# Editing a minibinder against bacterial glutathione peroxidase

The binder covers a surface of bacterial glutathione peroxidase made mostly of loops, where several glycines and a tryptophan lie near positively charged side chains.

Target sequence: MKKLLIAALALASMPLLAEDTVHDFKVKNIKGEDIDLSGYKGKVLLIVNVASKCGATPQYDPLQSVHAKYADKGLVVMGFPANNFGGQEPGSDSEIAEFCTSSYSVEFPMFSKVSVKGDDKAPLFSYLTSAQNPDKQGDIGWNFEKFLIGKDGKLIRRFATRTQPDDAEVIAAIEKALAE

Starting binder, 74 residues: QRKYSKEELEEMIEALEKVKEAGLEDFIEDIEEIIAEVKEKMEKGELDDDEADTLAFVVKDSGKALEEVERALQ

The predicted pose of the binder on its target:
């Protein structure tokens, strides 16, 4: 018993290894199904914190266009609803899903609403906001930040709210990631 | 390399103070956090262009929300 207790305490006291890729995370899709992101190895991901009632909500149009243009080349756009900014995502997952389909004809994967800031921040977003990248580390500042993930699951680029998903800089980064 | 002058950033902060004072409850907590962070980073010279762009967007987005509320109350 004493040796087993010491071993259990040693295991419990080991620091958690930092996740080094997006592929280490499990999330829920907007239908409530468990999704293991390791299933996206070899894909390029564009992860976006989204909202239905934001001045940036029209970015769903270029997000859908970019998804449609590059899906057969291995891009997956991923929308994560969050109500952390201005109360601009108040609806249920089913209301959000209906909005995305009816208003913007969204076909890319949508996920269950999460927190992207504060004490209840989802683990995926703790990783994304702390991961090394050339653009920015730190908290998400508003709706529609965009995180470009390489085929190896590492964060490549991070784009702010006002950067459009189809801006030349974003497209160039997507095409570069797809070619790697 | 600064996209916005100090005076422009200060005007944006003042615009957010007006939105906060107008009582747009959904924005109040977020605006208070943004104002505090921006002021601190300005004093330290650490505010980057992406953060300033986000501030400019929030000013515009919250200002539109305020205008819509004001119109509805007429």

Initially, the binder's Phe27, Asp30 and Ile34 in helix 2, and Phe57 and Val58 in helix 3, gather around target Trp142. Helix 2 also meets the target's Gly86, Gly87 and Lys117, while helix 3 reaches target Gly55 and Gln88.

All structures and binding effects here are computed estimates that only experiments could confirm. Each variant is built from, and compared with, the best design so far.

## Lys3→Arg/Glu21→Ala/Lys64→Ala

What happens to binding in the Lys3→Arg/Glu21→Ala/Lys64→Ala variant?

Result: It is predicted to go up. These positions, in a loop, helix 1 and helix 3 respectively, have no lasting target contact before or after. Elsewhere, binder Glu51 and Thr54 lose their packing against target Lys136 and Gly141. The contacts do not explain the gain, and the edits are carried forward together.

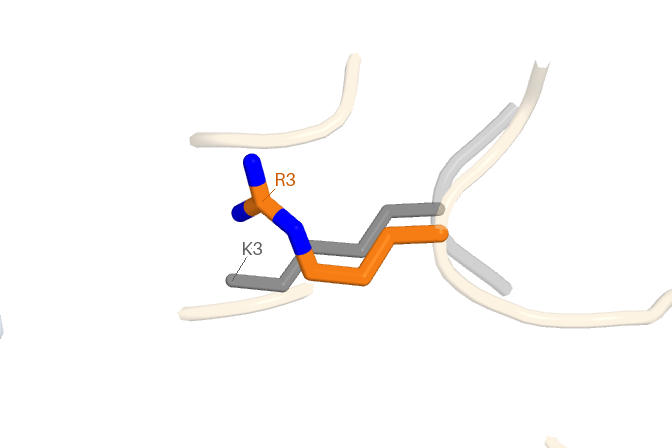
Lys3→Arg, with the old side chain gray and the new orange; target residues, blue in close-ups, are too distant to appear. Only one of the repeated predictions is pictured each time, with dashes for its possible hydrogen bonds; the text follows the consensus of the predictions, so the two can differ.

## Phe27→His

Say we engineer Phe27→His into the binder. Gain, loss, or no real change in binding?

Result: A predicted loss. Phenylalanine rests against target Gly86 and Trp142, whereas histidine only grazes Gly86. Binder Asp30 also loses its Trp142 packing and its salt bridge to target Lys117. The smaller, more polar ring probably covers this patch less well.

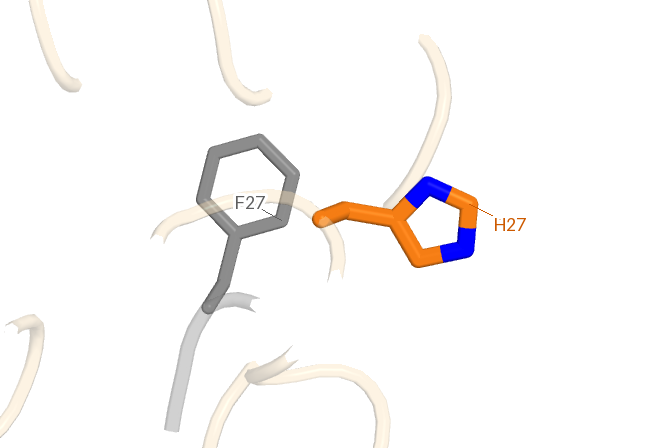
Phe27→His, with the old binder laid onto the new pose and no target residue near enough to draw.

## Phe27→Leu/Asp30→Asn/Asp53→Thr

How would you characterise the effect of Phe27→Leu/Asp30→Asn/Asp53→Thr on binding?

Result: Very unfavourable: predicted binding suffers greatly, and the binder cannot be placed reliably. The edits remove an aromatic ring from beside target Trp142, along with the charges pairing Asp30 with target Lys117 and Asp53, in helix 3, with target Arg162. Their individual costs cannot be separated.

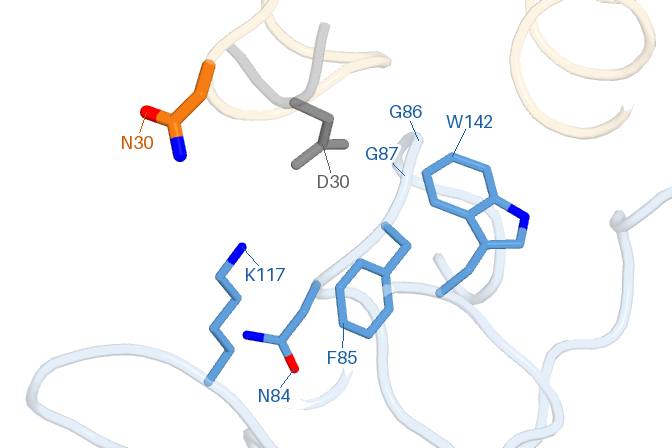
Asp30→Asn with target Asn84, Phe85, Gly86, Gly87, Lys117 and Trp142.

## Asp26→Tyr

What happens to binding with Asp26→Tyr?

Result: It is expected to go down. Aspartate in helix 2 sits against target Gly87, while tyrosine merely brushes Gly86 and Gly87. Binder Thr54 regains packing with target Gly141, but Asp30 loses its salt bridge. The bulky, neutral ring seems a poorer match for this loop.

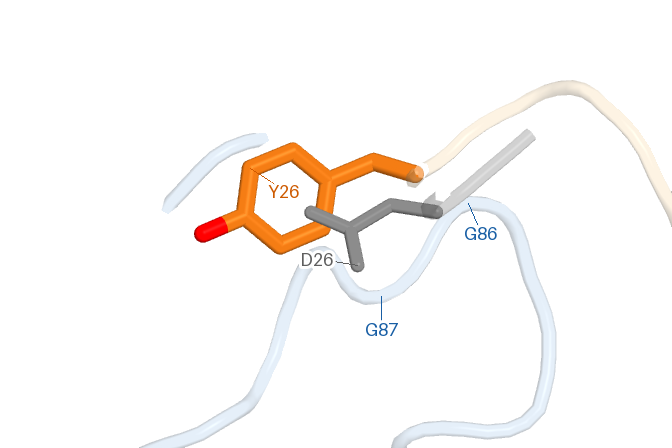
Asp26→Tyr beside target Gly86 and Gly87.

## Phe27→His/Asp30→Asn/Val58→Ala

Say we introduce Phe27→His/Asp30→Asn/Val58→Ala. Gain, loss, or no real change?

Result: A large computed loss. Each edited position gives up packing against target Trp142, and position 30 also loses its salt bridge and its hydrogen bond to the target's Gly86 backbone. Binder Phe57 loses target Cys54, Gly55 and Ala56. New contacts elsewhere apparently cannot compensate.

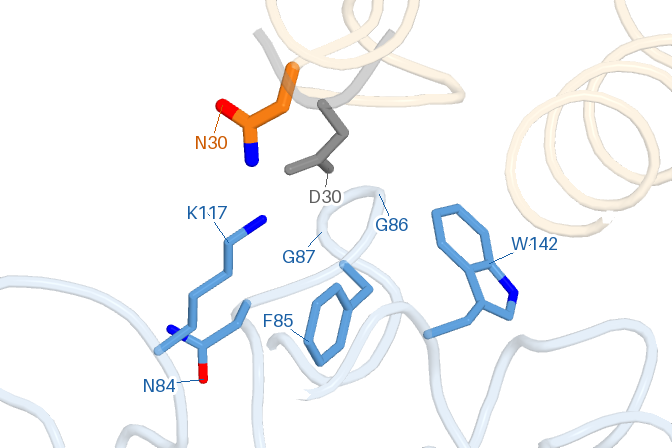
Asp30→Asn amid target residues including Asn84, Gly86, Lys117 and Trp142.

## Thr54→Leu

How would you characterise the effect of Thr54→Leu?

Result: Favourable: modelled binding improves, and the edit is kept. Threonine in helix 3 only skims the surface, but leucine settles against target Gly141 and Trp142, and binder Phe27 gains contact with target Gln88. The longer hydrophobic side chain probably fills the space better. Binder Asp30 loses its salt bridge, which therefore appears dispensable.

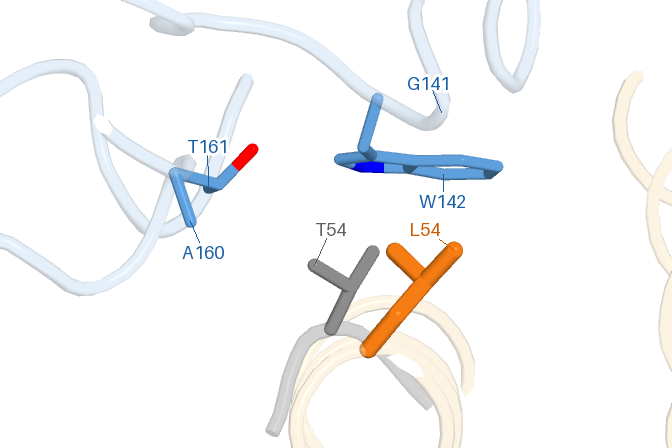
Thr54→Leu with target Gly141, Trp142, Ala160 and Thr161.

## Glu33→Gln/Val58→Ile/Asp61→Trp

What happens to binding in the Glu33→Gln/Val58→Ile/Asp61→Trp variant?

Result: It is predicted to fall sharply, with no dependable bound arrangement. Beforehand, Glu33 in helix 2 forms a salt bridge with target Lys117, Val58 touches target Trp142, and Asp61 in helix 3 hydrogen-bonds to target Gly55, Gln88 and Trp142. Lost charge, added bulk or both could be responsible.

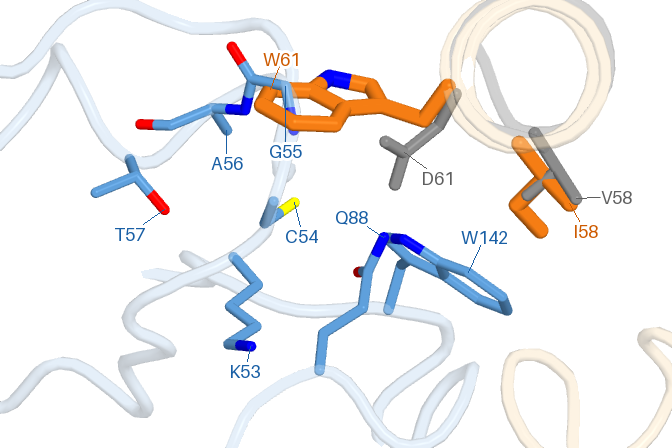
Asp61→Trp and Val58→Ile laid onto the earlier pose, near target Gly55, Gln88 and Trp142.

## Arg3→Glu/Phe27→Pro/Glu33→Tyr

Suppose the binder carries Arg3→Glu/Phe27→Pro/Glu33→Tyr. Gain, loss, or no real change?

Result: A heavy predicted loss, leaving the binder's position uncertain. Glutamate might relieve repulsion between Arg3 and target Arg162. However, tyrosine cannot form the salt bridge to target Lys117, and proline removes the Phe27 ring and may distort helix 2.

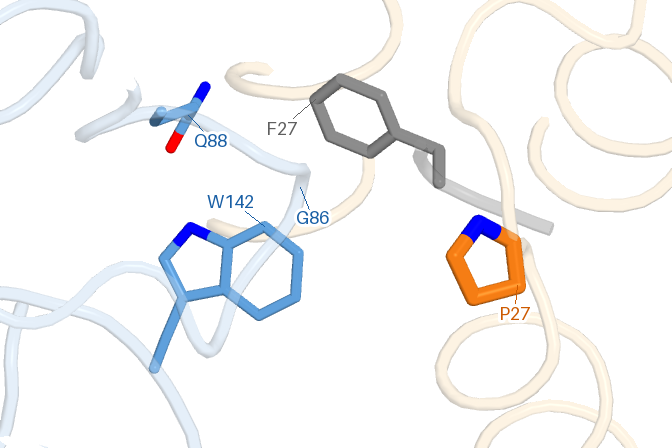
Phe27→Pro laid onto the earlier pose, with target Gly86, Gln88 and Trp142.

## Asp26→Asn

How would you describe the effect of Asp26→Asn on binding?

Result: Unfavourable: computed binding suffers. Both side chains lie against target Gly87, so the contacts offer no explanation. Since tyrosine also fares worse here, the negative charge may matter.

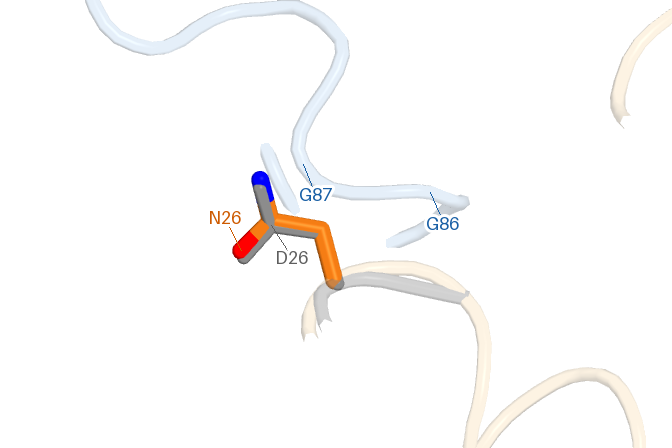
Asp26→Asn beside target Gly86 and Gly87.

## Val58→Ala

What happens to binding with Val58→Ala alone?

Result: It is expected to drop. Alanine scarcely reaches target Trp142, and binder Phe27 and Asp30 also lose their packing on that ring. Binder Arg3 and Tyr4 pick up contacts with target Arg162, apparently not enough. Valine seems to support the whole cluster around the tryptophan.

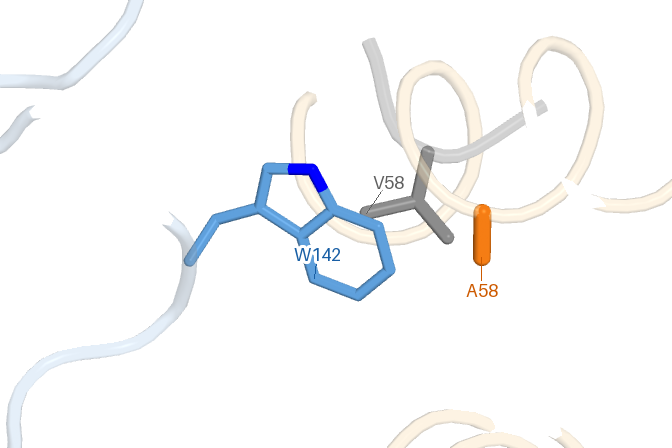
Val58→Ala next to target Trp142.

## Phe27→Gln

Say we engineer in Phe27→Gln. Gain, loss, or no real change?

Result: A large predicted loss, and no convincing complex emerges. Phenylalanine lies against target Gly86, Gln88 and Trp142. Flexible, polar glutamine probably cannot replace that broad hydrophobic face, in keeping with the histidine result.

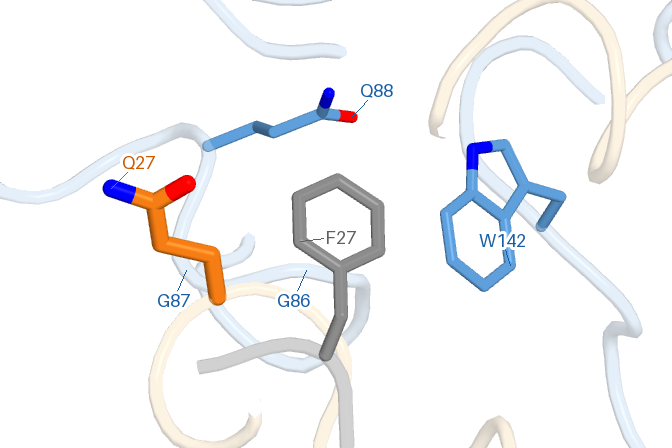
Phe27→Gln laid onto the earlier pose, with target Gly86, Gly87, Gln88 and Trp142.

## Leu54→Tyr

How would you characterise the effect of Leu54→Tyr?

Result: Strongly unfavourable: modelled binding suffers badly, and the binder has no reliable placement. Leucine fits against target Gly141 and Trp142, where tyrosine's long, rigid ring may be too large.

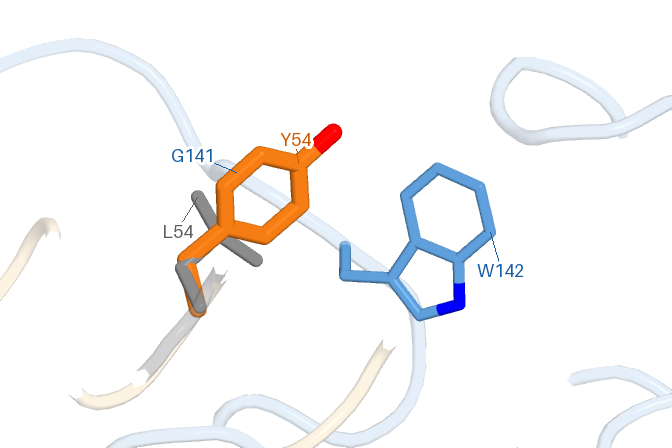
Leu54→Tyr beside target Gly141 and Trp142.

## Tyr4→Trp/Asp53→Glu/Leu54→Ala

What happens to binding in the Tyr4→Trp/Asp53→Glu/Leu54→Ala variant?

Result: It is predicted to drop steeply, with the bound structure unresolved. Alanine is probably too short to replace leucine against target Trp142, and the longer glutamate may strain the salt bridge to target Arg162. Tyr4, in a loop, has no persistent contact to lose, but no single edit can be blamed.

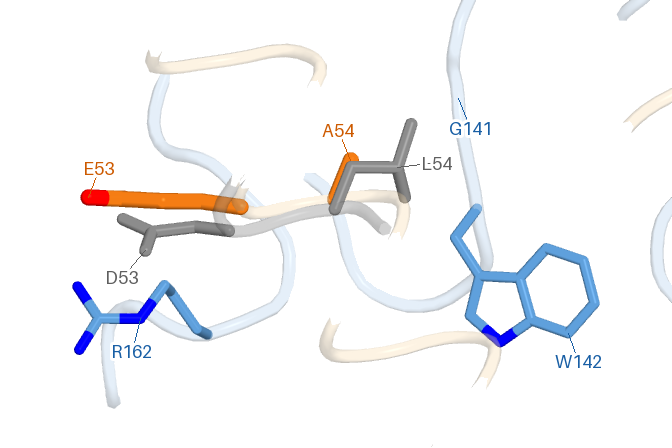
Asp53→Glu and Leu54→Ala with target Gly141, Trp142 and Arg162.

## Asp50→Glu

Suppose we introduce Asp50→Glu. Gain, loss, or no real change?

Result: A computed gain, and the edit is carried forward. In the best design so far, this helix 3 aspartate makes no stable target contact, whereas glutamate rests against target Ala160. The extra methylene probably supplies reach while preserving charge.

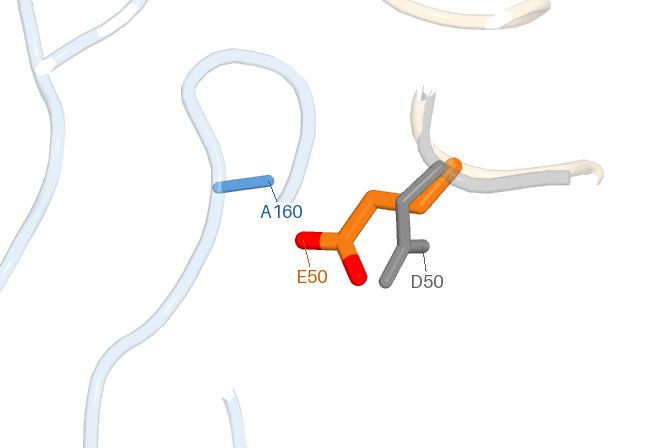
Asp50→Glu next to target Ala160.

## Ala15→Lys

How would you describe the effect of Ala15→Lys?

Result: Very unfavourable: predicted binding is far weaker. Neither residue, in helix 1, steadily touches the target, and binder Asp26 even gains contact with target Gly86. The contacts leave this loss unexplained, though lysine might disturb the binder's own fold.

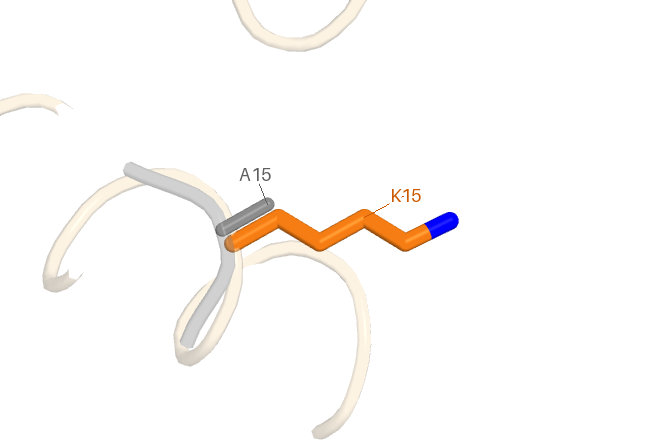
Ala15→Lys, with no target residue close enough to show.

## Leu54→Ile

What happens to binding with Leu54→Ile?

Result: It is expected to fall a long way. Isoleucine still meets target Gly141 and Trp142, but binder Phe27 loses target Gln88, and binder Phe57 loses target Cys54 and Gly55. Binder Glu50 gains a salt bridge to target Lys136 while nearing the target's like-charged Glu145. Branching next to the backbone, as in threonine, may change how helix 3 sits.

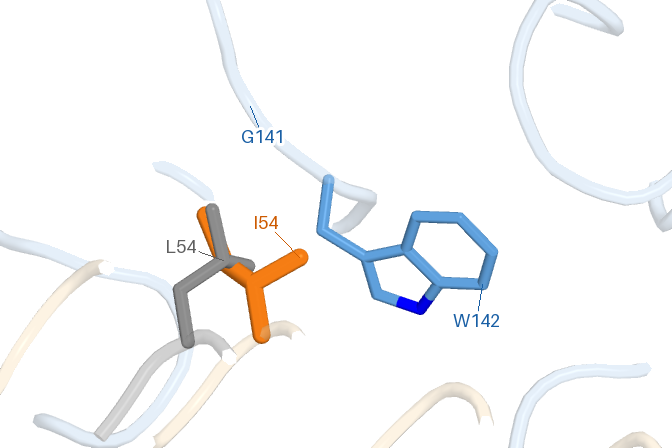
Leu54→Ile beside target Gly141 and Trp142.

## Asp61→Trp

Say we engineer Asp61→Trp on its own. Gain, loss, or no real change?

Result: A large predicted loss, with no trustworthy docked position. Aspartate hydrogen-bonds to the target's Gly55 backbone, Gln88 and Trp142. Tryptophan cannot accept hydrogen bonds as a carboxylate does, and probably crowds this polar site.

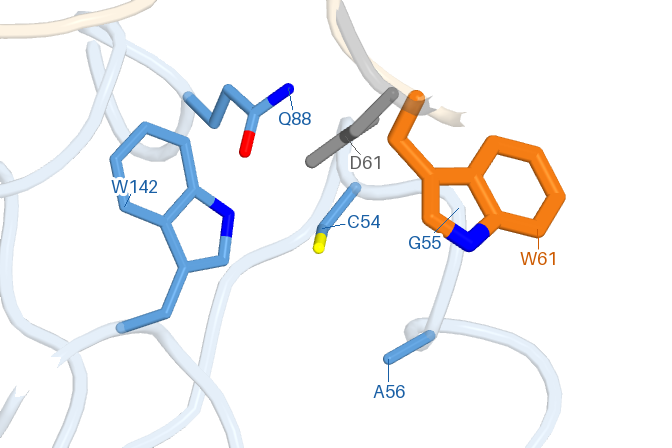
Asp61→Trp laid onto the earlier pose, with target Cys54, Gly55, Ala56, Gln88 and Trp142.

## What does this target want from a binder?

The best design overall carries Lys3→Arg/Glu21→Ala/Asp50→Glu/Thr54→Leu/Lys64→Ala. It is predicted to bind far better than the start, with a confidently modelled interface.

Final sequence: QRRYSKEELEEMIEALEKVKAAGLEDFIEDIEEIIAEVKEKMEKGELDDEEADLLAFVVKDSGAALEEVERALQ

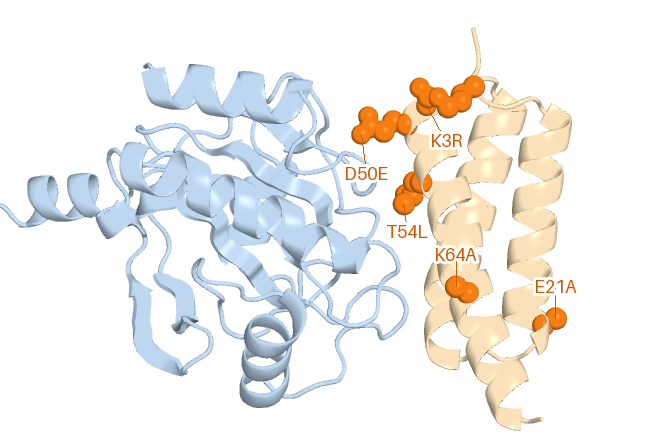
The final complex, with the target pale blue, the binder pale orange and side chains that differ from the start as orange spheres.

The predictions favour a closely fitted hydrophobic cluster around target Trp142, made from binder Phe27, Ile34, Leu54, Phe57 and Val58, although Ile34 and Phe57 are never varied. Shape appears to matter as well as hydrophobicity: phenylalanine does best at 27, leucine beats even its isomer at 54, and valine beats alanine at 58.

Around that core, they favour acidic binder residues: Asp61 to accept hydrogen bonds, Asp26 beside target Gly87, and Glu50 to reach target Ala160. The binder also retains Asp30 at the target's Gly86 backbone, and Glu33 and Asp53 opposite target Lys117 and Arg162, though no variant isolates their contributions.

The predictions argue against polar replacements at binder position 27, large rings at 54 or 61, and neutral replacements at 26. They also disfavour lysine at 15, a reminder that positions away from the interface can matter.